Mutations in a minibinder against citrate lyase acyl carrier protein

The target is bacterial citrate lyase acyl carrier protein.

Target sequence: MELKKAAMAGTVESSDAQITVEPGTNGIELNIESSVIQQYGRQIKAVVLETLKKLDVKNAKVSVVDKGALDCTLKARVEGAVFRSINDDPDTPNPWEVL

Starting binder sequence: HLTSRQRLERLRKHVEKILKKIAELMEEAEKSDGEEAKKLMNKAGTLLAMIKDDIRQFLEREAQQ

Computed backbone of the complex, before any changes:
Amino acid sequence: MELKKAAMAGTVESSDAQITVEPGTNGIELNIESSVIQQYGRQIKAVVLETLKKLDVKNAKVSVVDKGALDCTLKARVEGAVFRSINDDPDTPNPWEVL
Amino acid sequence: HLTSRQRLERLRKHVEKILKKIAELMEEAEKSDGEEAKKLMNKAGTLLAMIKDDIRQFLEREAQQ
């Protein structure tokens, strides 16, 4: 899966994460800022990378600003950003139910 | 060229479909054993997070008008 444009999902509110993706050429370039980086930094990185792998995203620049998001929320924000980077029509909802 | 009303209608139908799927996952989790139930509930949580962000994005796009 090749990203087409920069896109974003989520917020910097408590218990959320804002994830931005951009097209890339050098594999996954991942930057993580988190209010819980010392305790959960490895888990955050693992969830983001696993989600990108399941989506078959091979090249991307990914920025994560985490404010204590649950793993299921992190998954949603990665998927949301990726599909929005590919979606040519912002008025057409993404089919989350088939993922 | 969708109108504001048409965009809201599309969002509503989308959210309704996802809420039905969430309810199905939770019902299935209720019938499942520990680890499988946890997986199903996590998937329901992911879907819920997705539609919350869909609504936020709708509000932001409408505010840019």

Every structure described here, and every effect on binding, is a computational estimate rather than a measurement.

The first design carries R7V+I51S, and predicted binding is greatly reduced from the start. Binder Arg7, on helix 1, originally rests against target Asp91, while Ile51, on helix 2, grazes target Trp96. The mutant cannot be placed reliably on the target. Losing a positive charge beside an acid could matter, as could losing hydrophobic bulk beside the indole, but the effects cannot be separated.

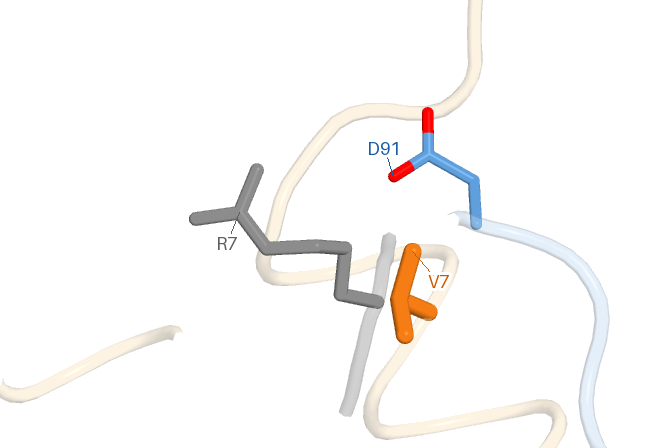
R7V beside target Asp91, with the old side chain in gray, the new one in orange and the target in blue. Dashes in these pictures mark polar contacts in a single prediction; the description keeps to bonds found in a majority of the models.

With R56W, predicted binding is reduced. Arg56, on binder helix 2, sits close to target Arg84, so removing its charge looks attractive. Yet tryptophan gives no dependable binding arrangement, and the contacts do not say why. A rigid ring may simply fit less well than a flexible, polar chain.

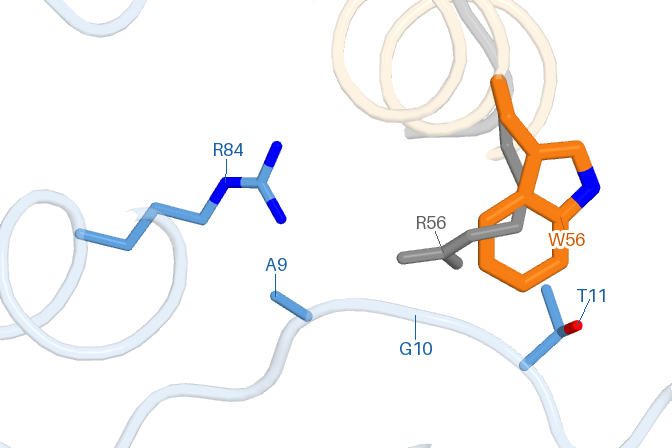
R56W near target Ala9, Gly10, Thr11 and Arg84.

R10I+A49V reduces predicted binding. Binder Arg10 hydrogen-bonds to the backbone of target Asp91, which an isoleucine side chain cannot do. Binder Ala49 lies against target Thr73 and bonds through its own backbone to target Arg77, a close approach that a branched valine might crowd. Either could be responsible, and the mutant's placement is uncertain.

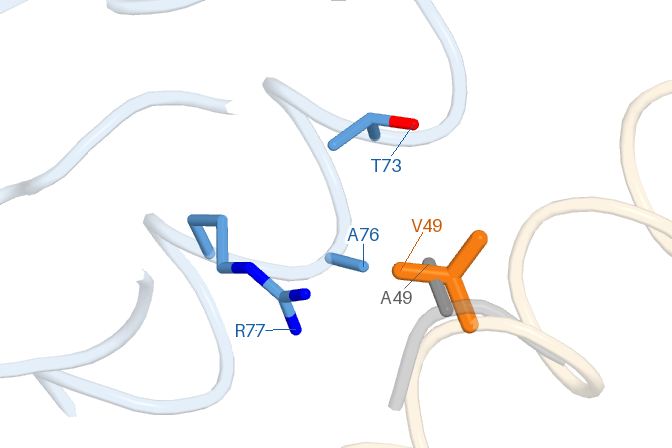
A49V with target Thr73, Ala76 and Arg77.

Predicted binding is reduced by R7Q. Glutamine is polar, but lacks the reach and charge that binder Arg7 offers target Asp91, and no convincing complex forms in the model. Because this mutation comes alone, it suggests that arginine contributes something here that polarity does not replace.

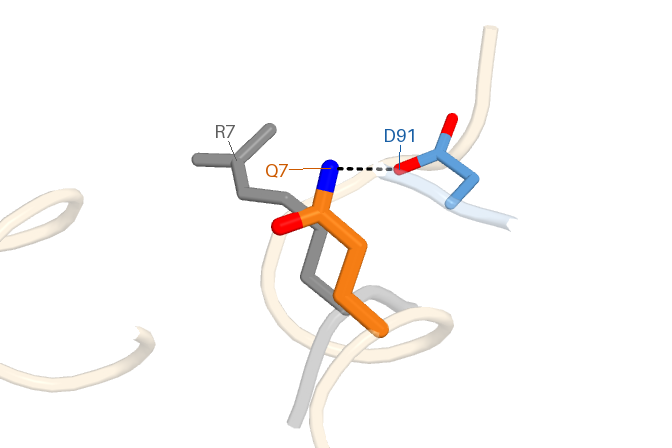
R7Q next to target Asp91.

The next design combines R56E+R61A, and predicted binding is reduced. Glutamate at binder position 56 could in principle attract target Arg84. Alanine, however, removes the side chain of binder Arg61, which lies against target Pro90, hydrogen-bonds to its backbone and forms a salt bridge with target Asp91. That loss is a plausible cause, but with paired mutations and no trustworthy complex, the glutamate's effect remains unknown.

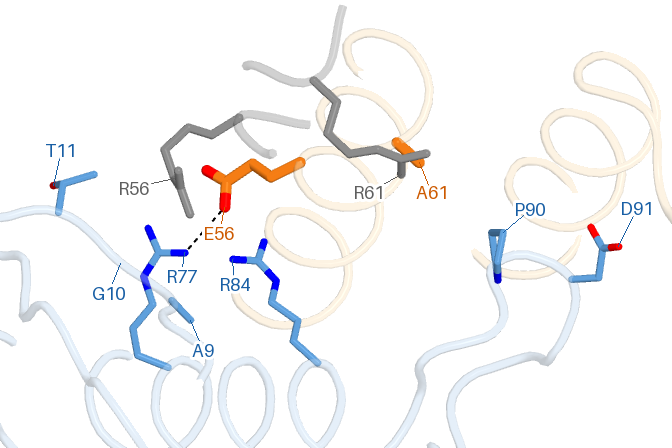
R56E+R61A amid target residues including Arg77, Arg84, Pro90 and Asp91.

H14E sharply reduces predicted binding. His14, on binder helix 1, nestles against the rings of target Pro93 and Trp96. Glutamate has no flat ring to offer them, and it brings negative charge toward a target loop already rich in acidic residues. Both are reasonable explanations, though the mutant's position is too uncertain to check them.

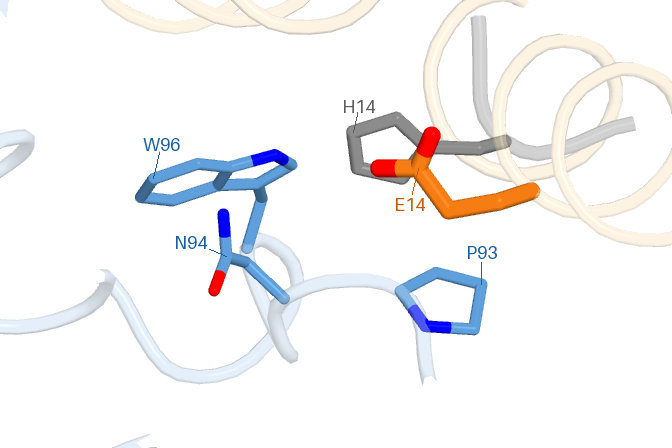
H14E with target Pro93, Asn94 and Trp96.

With Q57Y, predicted binding is improved, and this design replaces the start as the running best. Gln57, on binder helix 2, both touches and hydrogen-bonds to target Arg84; tyrosine keeps the contact without the bond. An aromatic face is a good partner for arginine, which may explain the gain. Elsewhere, binder Arg10 gains a salt bridge to target Asp89 and binder Lys21 meets target Trp96. That tryptophan loses its contact with binder His14 and its hydrogen bond with binder Asp54, and binder Met50 leaves target Glu79, so the effect may not be purely local.

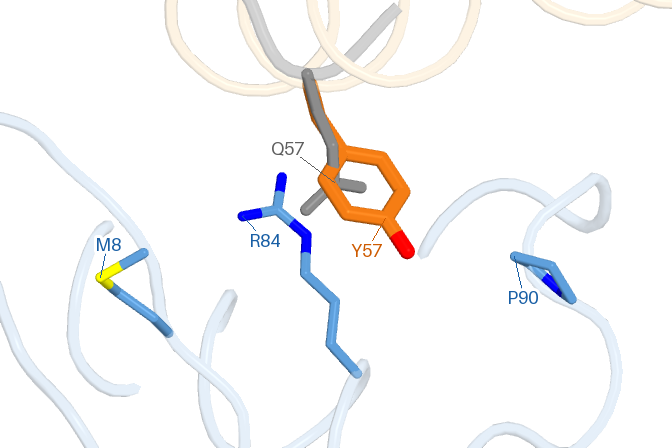
Q57Y with target Met8, Arg84 and Pro90.

Adding A49G+D53A to the running best greatly reduces predicted binding. Asp53, on binder helix 2, fits against target Ala9 and Arg77, hydrogen-bonds to the backbone of target Gly10 and pairs with target Arg84. Alanine cannot supply those polar interactions. Glycine at 49 also removes the methyl group facing target Thr73 and may loosen the helix. The model finds no reliable complex, and either mutation could contribute.

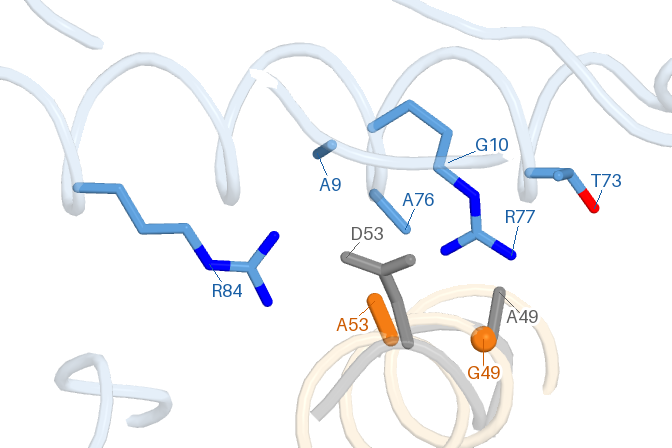
A49G+D53A overlaid on the earlier design's pose, with target Ala9, Gly10, Thr73, Arg77 and Arg84.

For I18R+Y57R, predicted binding is reduced. On binder helix 1, position 18 trades a nonpolar contact with target Trp96 for hydrogen bonds to the target backbone at Asn94 and Trp96. Binder Arg57 reaches the backbone of target Pro90, but also sets its positive charge against target Arg84. Among other shifts, binder Arg7 gains a salt bridge to target Asp91, while binder Lys21 and Thr46 lose contact with target Trp96 and Lys75, respectively. Repulsion may outweigh the new bonds, although neither mutation is tested alone.

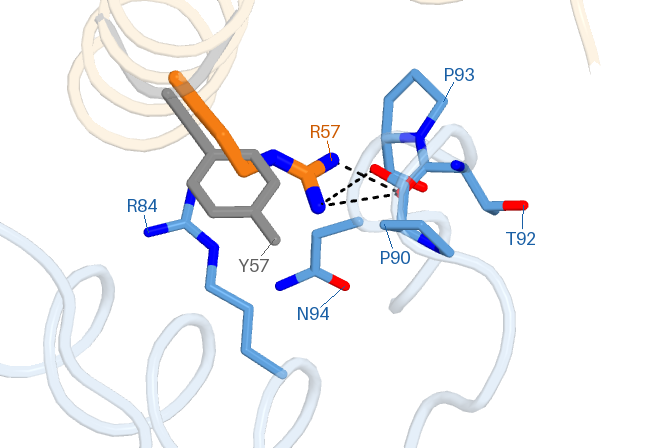
Y57R with target Arg84, Pro90, Thr92, Pro93 and Asn94.

L47I reduces predicted binding. Both isomers touch target Trp96 from binder helix 2. Binder Arg61 gains a hydrogen bond to the backbone of target Pro90, and binder Lys43 loses its bond to the backbone of target Leu99. These contacts do not clearly explain the result; branching nearer the backbone may suit the helix or the indole less well.

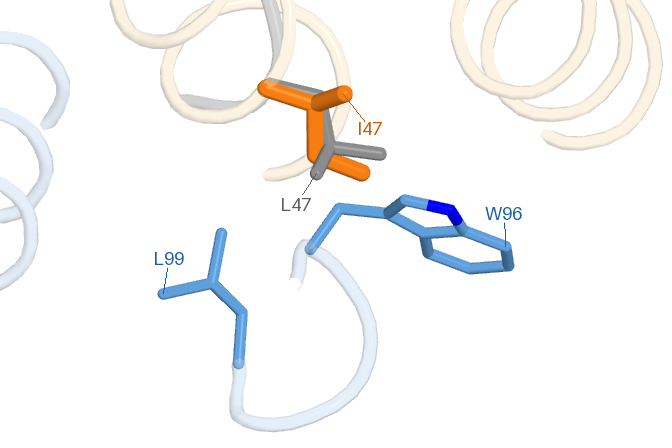
L47I beside target Trp96 and Leu99.

In the R10W design, predicted binding is reduced. Binder position 10 gives up its salt bridge with target Asp89 and instead lays a ring against target Thr92 and Pro93. Binder His14 loses its own contact with that proline, and binder Lys21 leaves target Trp96. Gains elsewhere, including a salt bridge from binder Lys17 to target Glu97, apparently do not compensate. As with the earlier design containing isoleucine here, the result fits a preference for positive charge beside this acidic stretch.

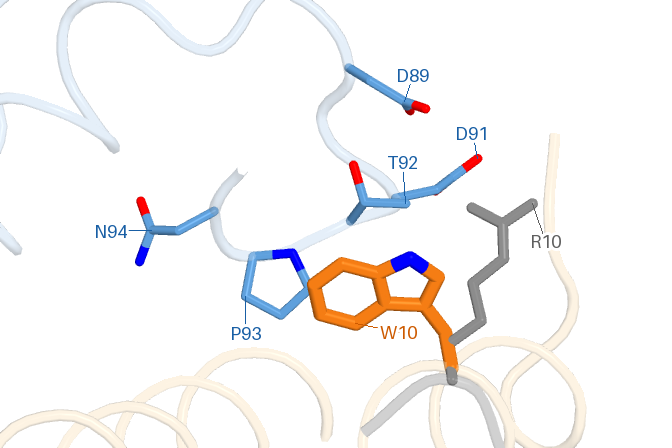
R10W along target Asp89, Asp91, Thr92, Pro93 and Asn94.

D54E+Q64A improves predicted binding, and both mutations join Q57Y in the running best. Binder Asp54 forms a salt bridge with target Arg84. Glutamate, one methylene longer, keeps it and also reaches target Asn94, hydrogen-bonding to its side chain and backbone. Binder His14 and Arg61 gain bonds to the target backbone at Asn94 and Pro90, respectively. The bond from binder Lys43 to target Leu99 disappears, so it seems dispensable. Binder position 64 makes no lasting target contact before or after. The contacts therefore point to Glu54, but alanine could also help by favoring the helix.

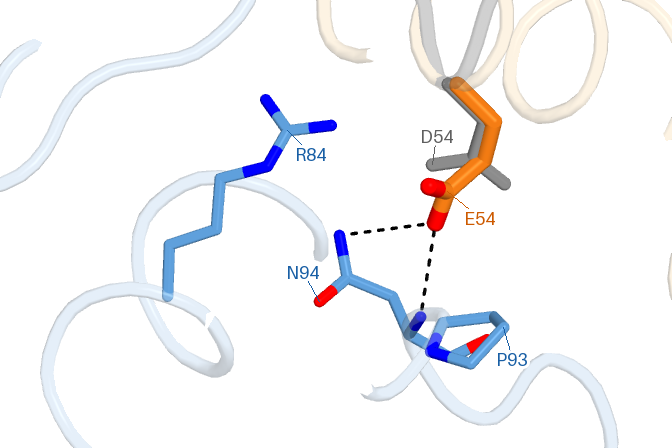
D54E with target Arg84, Pro93 and Asn94.

Against this running best, E54S reduces predicted binding. The binder's serine only brushes target Arg84, and both the salt bridge and the bonds to target Asn94 are gone. A short, neutral side chain seems unable to link the target's helix to its loop as glutamate does.

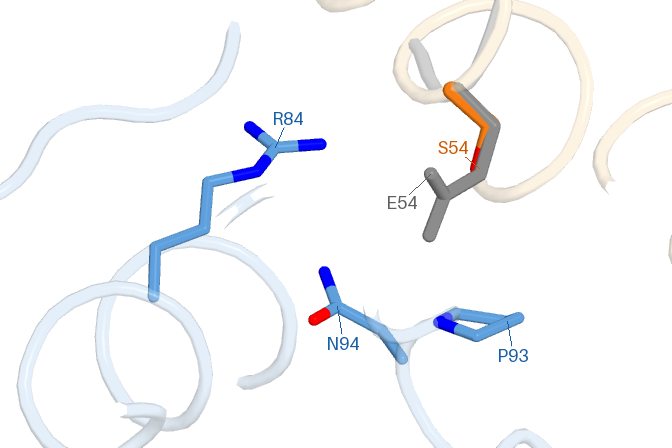
E54S with target Arg84, Pro93 and Asn94.

Predicted binding is greatly reduced with R61H. Arg61, near the end of binder helix 2, engages target Pro90 and Asp91, whereas histidine makes no persistent contact. It is shorter and mostly uncharged at neutral pH, so reach and charge probably both matter, consistent with the earlier design containing R61A. Binder Arg7 picks up a salt bridge to target Asp91 without making up the loss.

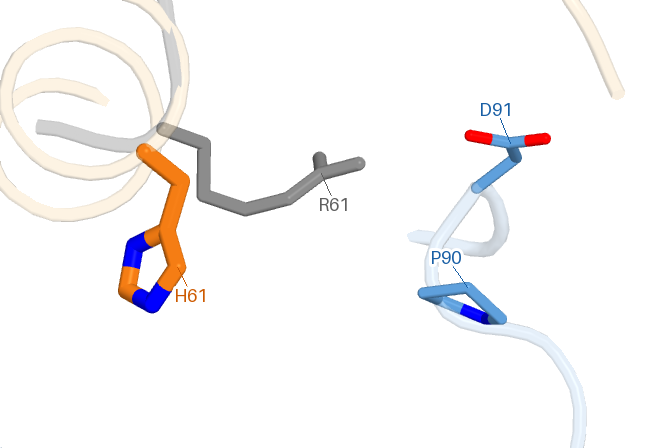
R61H beside target Pro90 and Asp91.

With E54R, predicted binding is strongly reduced. The binder acid that paired with target Arg84 and bonded to target Asn94 becomes a positive residue, and the complex is no longer well defined. Repulsion from that target arginine is a likely reason this costs more than serine.

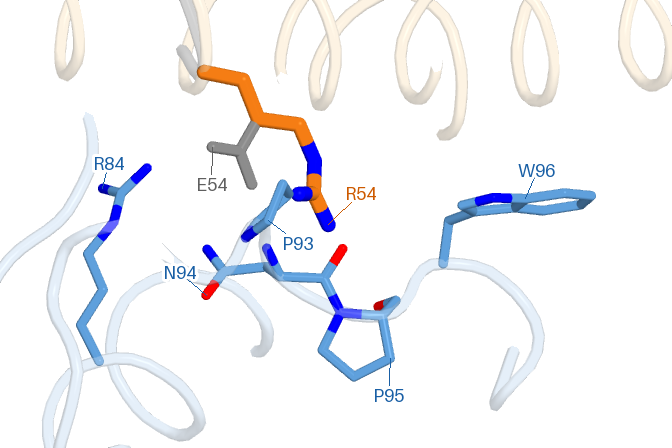
E54R overlaid on the earlier design's pose, with target Arg84, Pro93, Asn94, Pro95 and Trp96.

E54I reduces predicted binding by a wide margin. Isoleucine can form neither the salt bridge to target Arg84 nor side-chain hydrogen bonds to target Asn94, and the binder has no reliable placement. Unlike serine, it would also put branched, nonpolar bulk among polar groups. Of the residues tried here, the acids fare best.

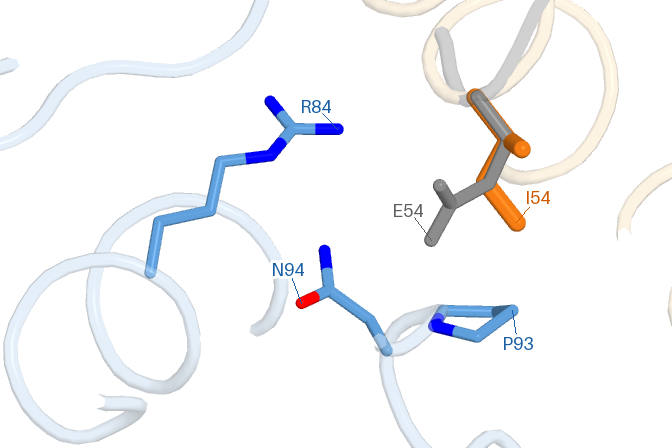
E54I overlaid on the earlier design's pose, with target Arg84, Pro93 and Asn94.

For I18G, predicted binding is improved, and the mutation is kept. Binder Ile18 leans on target Trp96, while glycine hardly reaches it. Around it, binder His14 gains a backbone hydrogen bond with that tryptophan, and binder Lys21 switches from resting against it to bonding with its backbone. Binder Lys43 meets target Val98, and binder Met50 leaves target Leu99. Glycine usually destabilizes a helix, but removing bulk here may let the target loop settle against neighboring residues. That reading also fits the poorer design containing I18R.

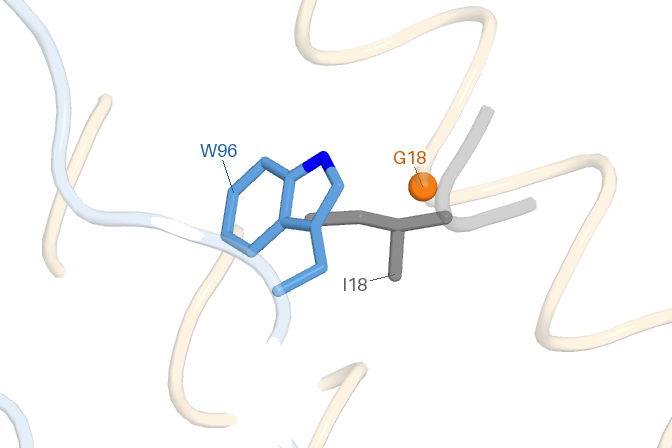
I18G beside target Trp96.

The best design overall is I18G+D54E+Q57Y+Q64A, with predicted binding greatly improved over the start and a confidently modelled interface.

Final binder sequence: HLTSRQRLERLRKHVEKGLKKIAELMEEAEKSDGEEAKKLMNKAGTLLAMIKDEIRYFLEREAAQ

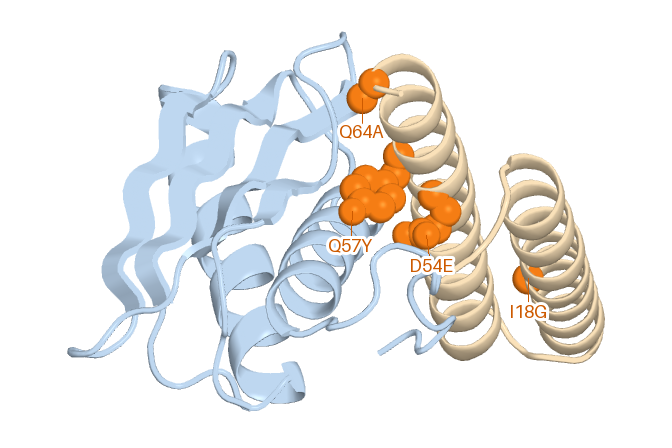
The whole final complex, with the target in pale blue, the binder in pale orange and side chains that differ from the start as orange spheres.

The predictions favor a binder that surrounds target Arg84 with acidic and aromatic side chains from helix 2. Binder Asp53 and Glu54 supply the salt bridges, with glutamate long enough to reach target Asn94 as well, and binder Tyr57 lies against the arginine. Small neutral, hydrophobic and positive replacements at 54 all fare worse. Facing the target's acidic loop around Asp89 and Asp91, the preference is for arginine at binder positions 7, 10 and especially 61.

Around target Trp96, the favored binder offers His14, Leu47, Met50 and Ile51 as a largely nonpolar surface, with Lys21 bonding to the target backbone and glycine leaving room at 18. Binder Thr46 and Ala49 sit close against the target helix from Cys72 to Arg77, though their roles, like those of binder Lys21, Met50, Ile51 and Asp53, are not tested individually. The predictions argue against an acid at binder position 14, isoleucine at 47 and tryptophan at 10 or 56, even where the change looks conservative, adds contact or removes an apparent charge clash.